Reshaping a nanobody against a MerR-type domain

The starting design was a 116-residue nanobody, modelled with its third binding loop and the framework face beside it lying across the helices of a bacterial HTH merR-type domain-containing protein. All structures and outcomes here were computed rather than measured, so real binding may differ.

Target sequence: MLIGELAKTTGLSKDTIRFYEKMGLIDADERQAGTRTYKEFSPLMVERLMMITQGKSLGFTLNEIKYLIQAWGNDIMPTDEKIRVIDSKLEEISEKIQQLEQIKIYLTAKRNGIIGKADIVSG

Starting nanobody: QLQLVESGGGLVQAGGSLRLSCTASGSDLNMGWFRQGPGKEREFVAYINWDGGTAYYADSVKGRFTISRDNAKNTLYLQMNSLKSEDTAVYYCAAQRLFSFDRRVWGKGTRVTVSS

Residues are numbered sequentially along each chain, not by an antibody scheme. The binder's F34 and W106 rested on target L44, while its Y47 and Y56 met target M50. In the loop, F99 and F101 reached a largely hydrophobic stretch of the target, and R104 formed a salt bridge with target E47. A script made each variant from the best design so far, called the incumbent.

The first variant combined N49L and Q96F. Binder N49 had no steady partner, and Q96 only grazed target E47 and M51. Predicted binding showed no real movement, so the starting design stayed. L49 now touched target Q54 and F96 lay against E47 and M51, but the loop lost hydrogen bonds to target W72 and G73. The gains and losses may have cancelled.

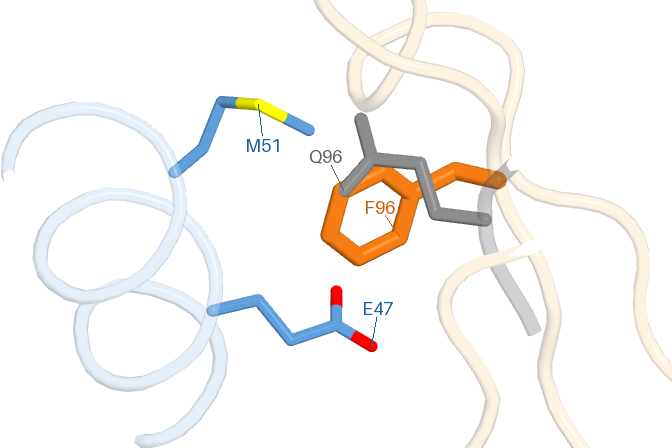
Binder Q96F beside target E47 and M51, with the old side chain gray, the new one orange and target residues blue. These views use one predicted model apiece and draw its polar contacts as dashes; some don't hold up in repeat predictions, and the text doesn't count them.

Next, Q96H came with R103S, which removed an arginine that hydrogen-bonded to target N74 and the backbone of G73. With these replacements, predicted binding went up, and the variant became the incumbent. H96 settled against target M51, while S103 had no lasting contact. The arginine's bonds were apparently dispensable, though neither replacement could be credited alone.

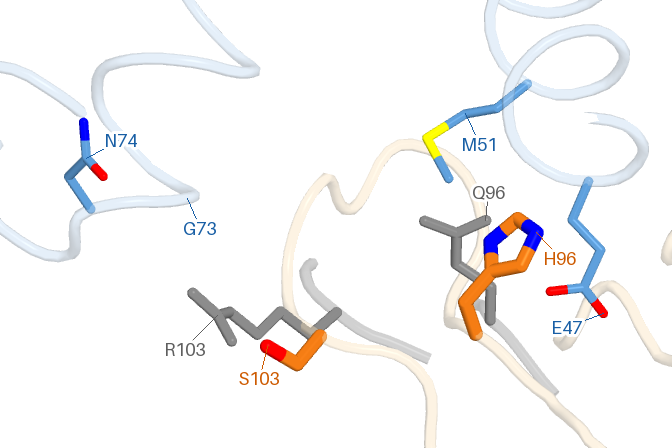
Binder Q96H and R103S with target E47, M51, G73 and N74.

F99Y added a hydroxyl to a binder ring that lay against target L58. Its predicted affinity trailed the incumbent's by a wide margin. The nanobody could no longer be placed reliably, leaving no new contacts to read. One possible cause was the cost of burying a polar group among hydrophobic side chains.

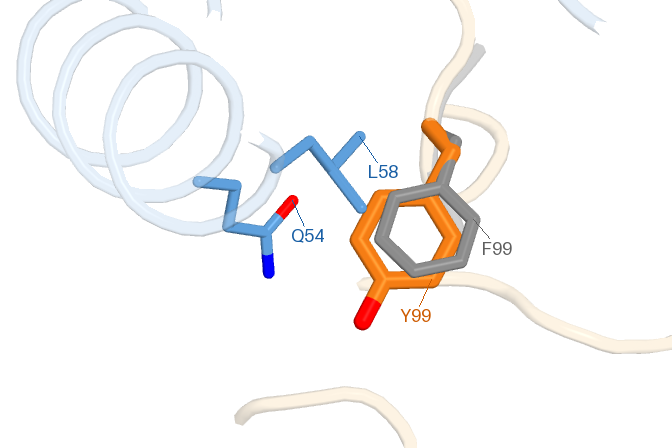
Binder F99Y near target Q54 and L58.

H96D put an acid in place of the histidine touching target M51. This was expected to weaken the complex severely, and no dependable binding arrangement emerged. The aspartate would have brought a negative charge close to target E47, making repulsion a plausible reason.

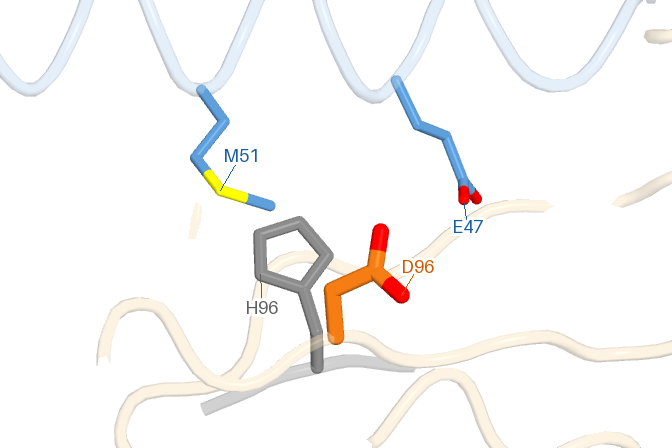
Binder H96D, laid onto the earlier design's pose, with target E47 and M51.

Y56W enlarged a binder ring that rested on target M50. Modelled binding stayed about level, and the tyrosine was kept. The tryptophan reached target T9, T10, V46, L49 and M50 and hydrogen-bonded to the backbone of T10. These contacts did not explain why the broader footprint brought no benefit.

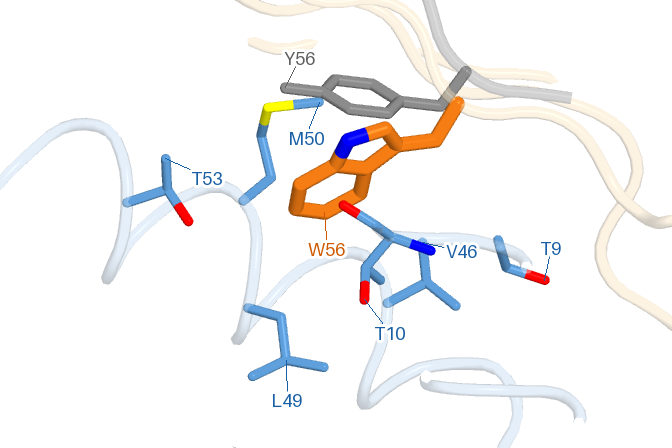
Binder Y56W among target T9, T10, V46, L49, M50 and T53.

N49F returned to the binder asparagine that had no steady target contact. With phenylalanine there, predicted binding rose, and the replacement joined Q96H and R103S in the incumbent. The ring lay against target M50 and Q54, probably covering surface that the short, polar asparagine could not. The earlier leucine had reached only Q54, although Q96F clouded that comparison.

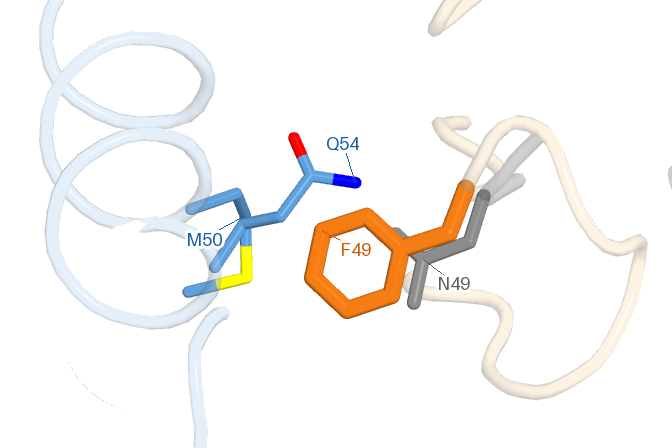
Binder N49F with target M50 and Q54.

H96Y offered target M51 a larger ring in place of the binder's histidine. Its computed affinity fell short of the incumbent's. The tyrosine touched both M51 and E47 and hydrogen-bonded to the latter, but binder F34, Y47 and R104 lost their respective contacts with target P43, E47 and L44. Despite some gains elsewhere, the extra bulk may have disturbed how these neighbours sat.

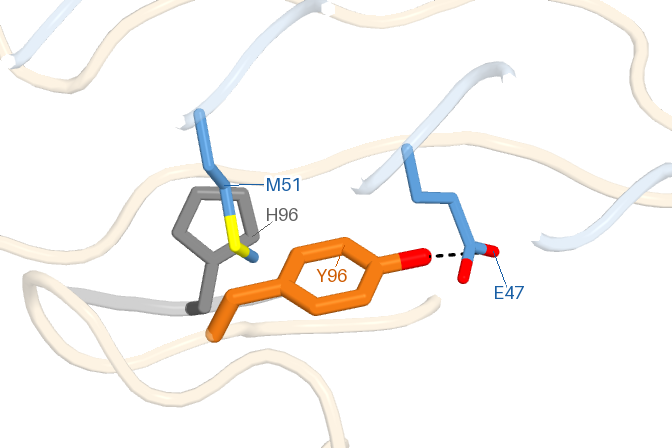
Binder H96Y beside target E47 and M51.

Y56V and F99N together removed two binder rings, the first touching target T10 and M50 and the second now touching target F60. The pair was predicted to weaken the complex greatly, and the nanobody found no convincing position. Lost hydrophobic surface was a likely cause, but the blame could not be divided between the sites.

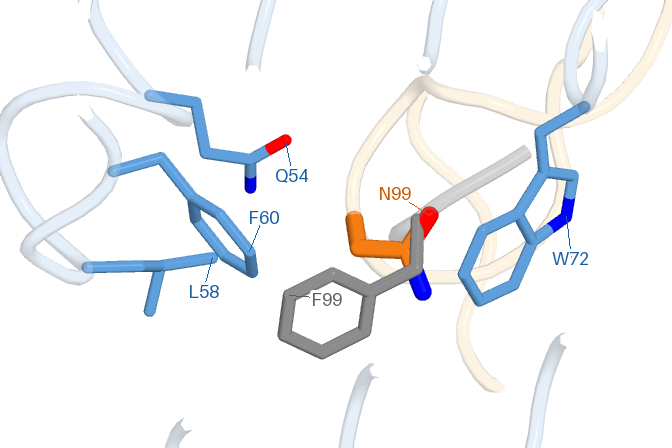
Binder F99N with target Q54, L58, F60 and W72.

F49W expanded the binder ring lying on target M50 and Q54. Predicted binding moved neither clearly up nor down, so F49 remained. The tryptophan kept Q54 but exchanged M50 for target T53, while binder F99 picked up target I65. The site seemed to accept either aromatic side chain without rewarding the added size.

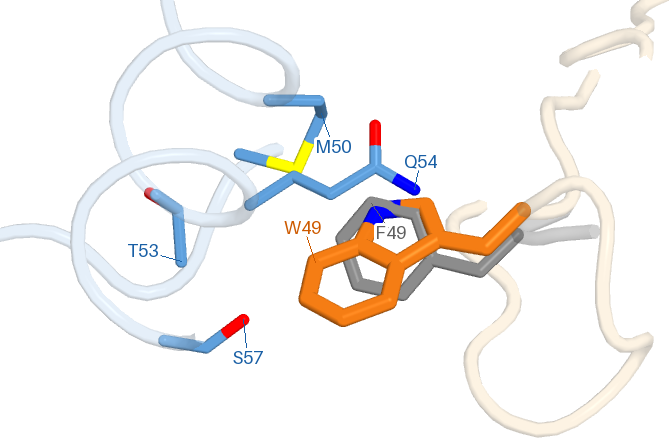
Binder F49W near target M50, T53, Q54 and S57.

L98R and F99M changed adjacent loop residues that touched target Q54 and F60, respectively. With both in place, predicted binding dropped sharply, and the docking became uncertain. A charge beside the hydrophobic patch could have been responsible, as could a flexible chain replacing a rigid ring.

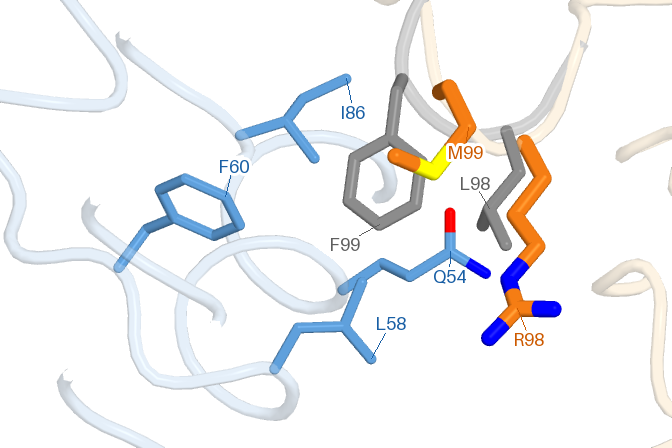
Binder L98R and F99M, laid onto the earlier design's pose, with target Q54, L58, F60 and I86.

Another variant paired Y47I with F101Y. Binder Y47 had rested on target E47 and M50, and F101 on target M51 and I69. The expected affinity lay far below the incumbent's, with no trustworthy structure of the complex. Isoleucine may have covered too little surface, or the new hydroxyl may have suited its nonpolar surroundings poorly.

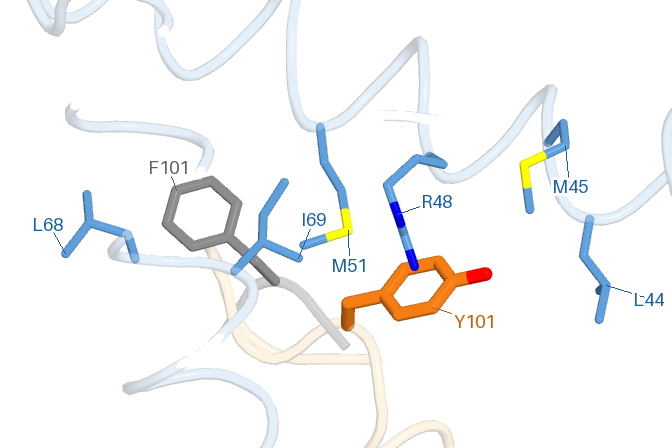
Binder F101Y among target L44, M45, R48, M51, L68 and I69.

R104M neutralized the binder arginine that lay along target L44 and E47 and formed a salt bridge with E47. It was expected to leave the complex much weaker. Methionine still touched E47, but the bridge and the L44 contact disappeared, and binder F49 lost target Q54. A new hydrogen bond from binder H96 to E47 did not compensate, suggesting that the charge pair was an important anchor.

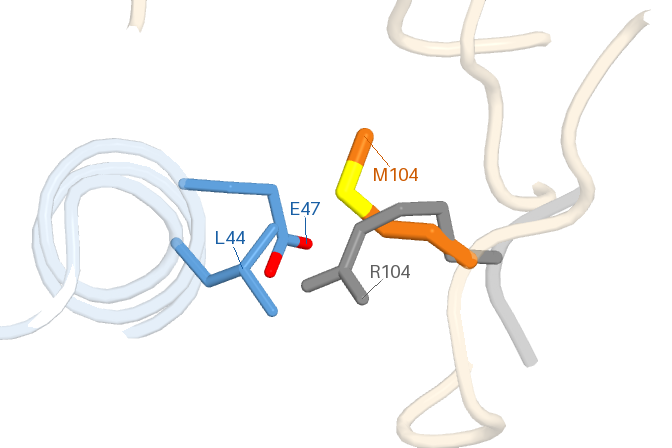
Binder R104M with target L44 and E47.

F99L exchanged the binder ring touching target F60 for a branched hydrocarbon. The predicted effect on binding was roughly neutral, and F99 was retained. Leucine contacted both L58 and F60 on the target. Set beside the tyrosine result, this suggested that a well-fitting nonpolar side chain mattered more here than an aromatic ring.

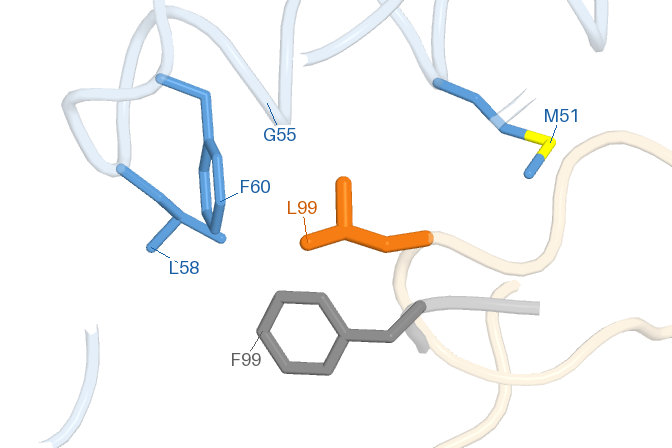
Binder F99L near target M51, G55, L58 and F60.

W50S shrank a binder tryptophan that only brushed target Q54. With serine there, modelled binding improved, and this variant became the incumbent. Serine also made little contact, but binder L98 gained target L58, F99 gained target W72, and D102 formed a salt bridge with target R48. Removing the bulk may have let the loop settle more closely.

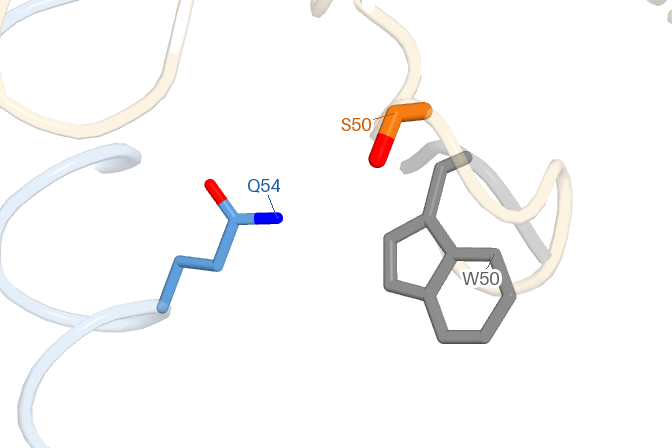
Binder W50S beside target Q54.

Y47R and S100L were then made together. Binder Y47 lay against target E47 and M50, while S100 only skimmed target M51, W72 and G73. Predicted affinity fell far behind the incumbent's, and no reliable placement was found. This pair alone could not show whether the new charge or the bulkier loop was at fault.

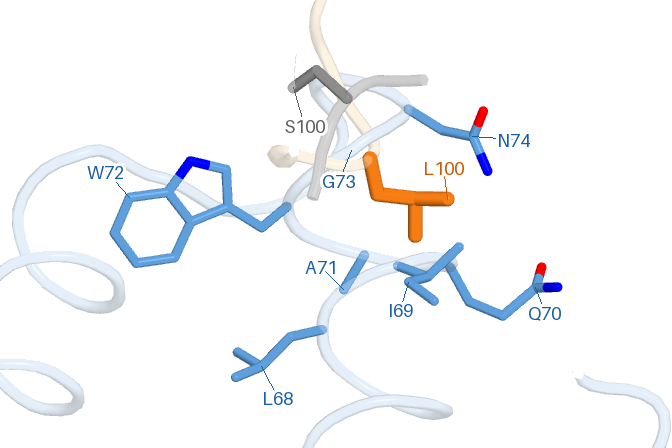
Binder S100L, laid onto the earlier design's pose, with target residues L68 through N74.

Y47R was also made alone, replacing the same ring on target E47 and M50. It too was expected to weaken the complex drastically, again without a credible docking. The arginine was therefore enough to cause such a loss, leaving the effect of S100L unknown. Any attraction to E47 apparently could not replace the ring's packing.

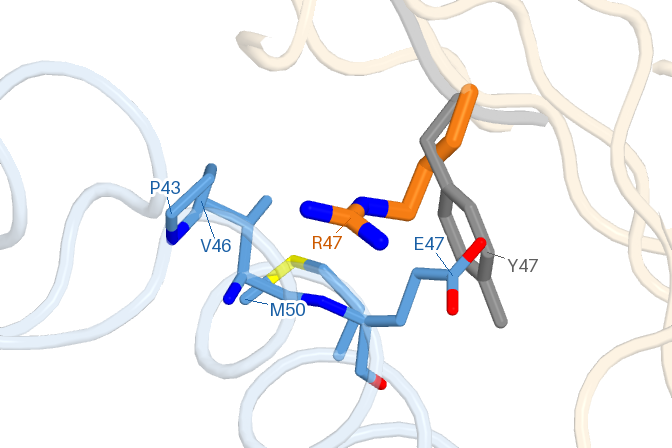
Binder Y47R, laid onto the earlier design's pose, with target P43, V46, E47 and M50.

The best design overall carried N49F, W50S, Q96H and R103S. Its predicted binding was far better than the starting design's, although confidence in the modelled interface was only moderate.

Final nanobody: QLQLVESGGGLVQAGGSLRLSCTASGSDLNMGWFRQGPGKEREFVAYIFSDGGTAYYADSVKGRFTISRDNAKNTLYLQMNSLKSEDTAVYYCAAHRLFSFDSRVWGKGTRVTVSS

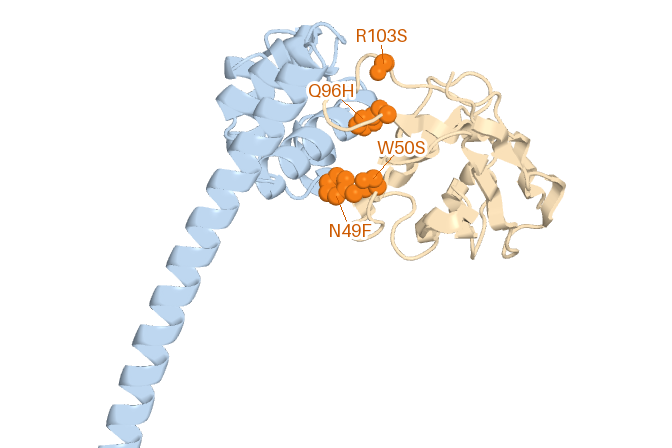
The whole final complex, with the target pale blue, the binder pale orange and side chains that differ from the start as orange spheres.

Against this target, the predictions favored hydrophobic coverage supported by a well-placed charge. Around target M50 and Q54, that meant aromatic side chains at binder positions 47, 49 and 56, with a small residue at 50. In the loop, they favored phenylalanine or leucine at 99 against target F60, histidine at 96 against target M51, and arginine at 104 paired with target E47. Binder L98 and F101 extended the nonpolar contact, though neither was tested alone, and serine sufficed at 103.

The predictions argued against a hydroxyl on the ring at 99, aspartate or tyrosine at 96, arginine at 47 and losing the arginine at 104. Enlarging the rings at 49 or 56 to tryptophan brought no expected gain, even where it added contacts.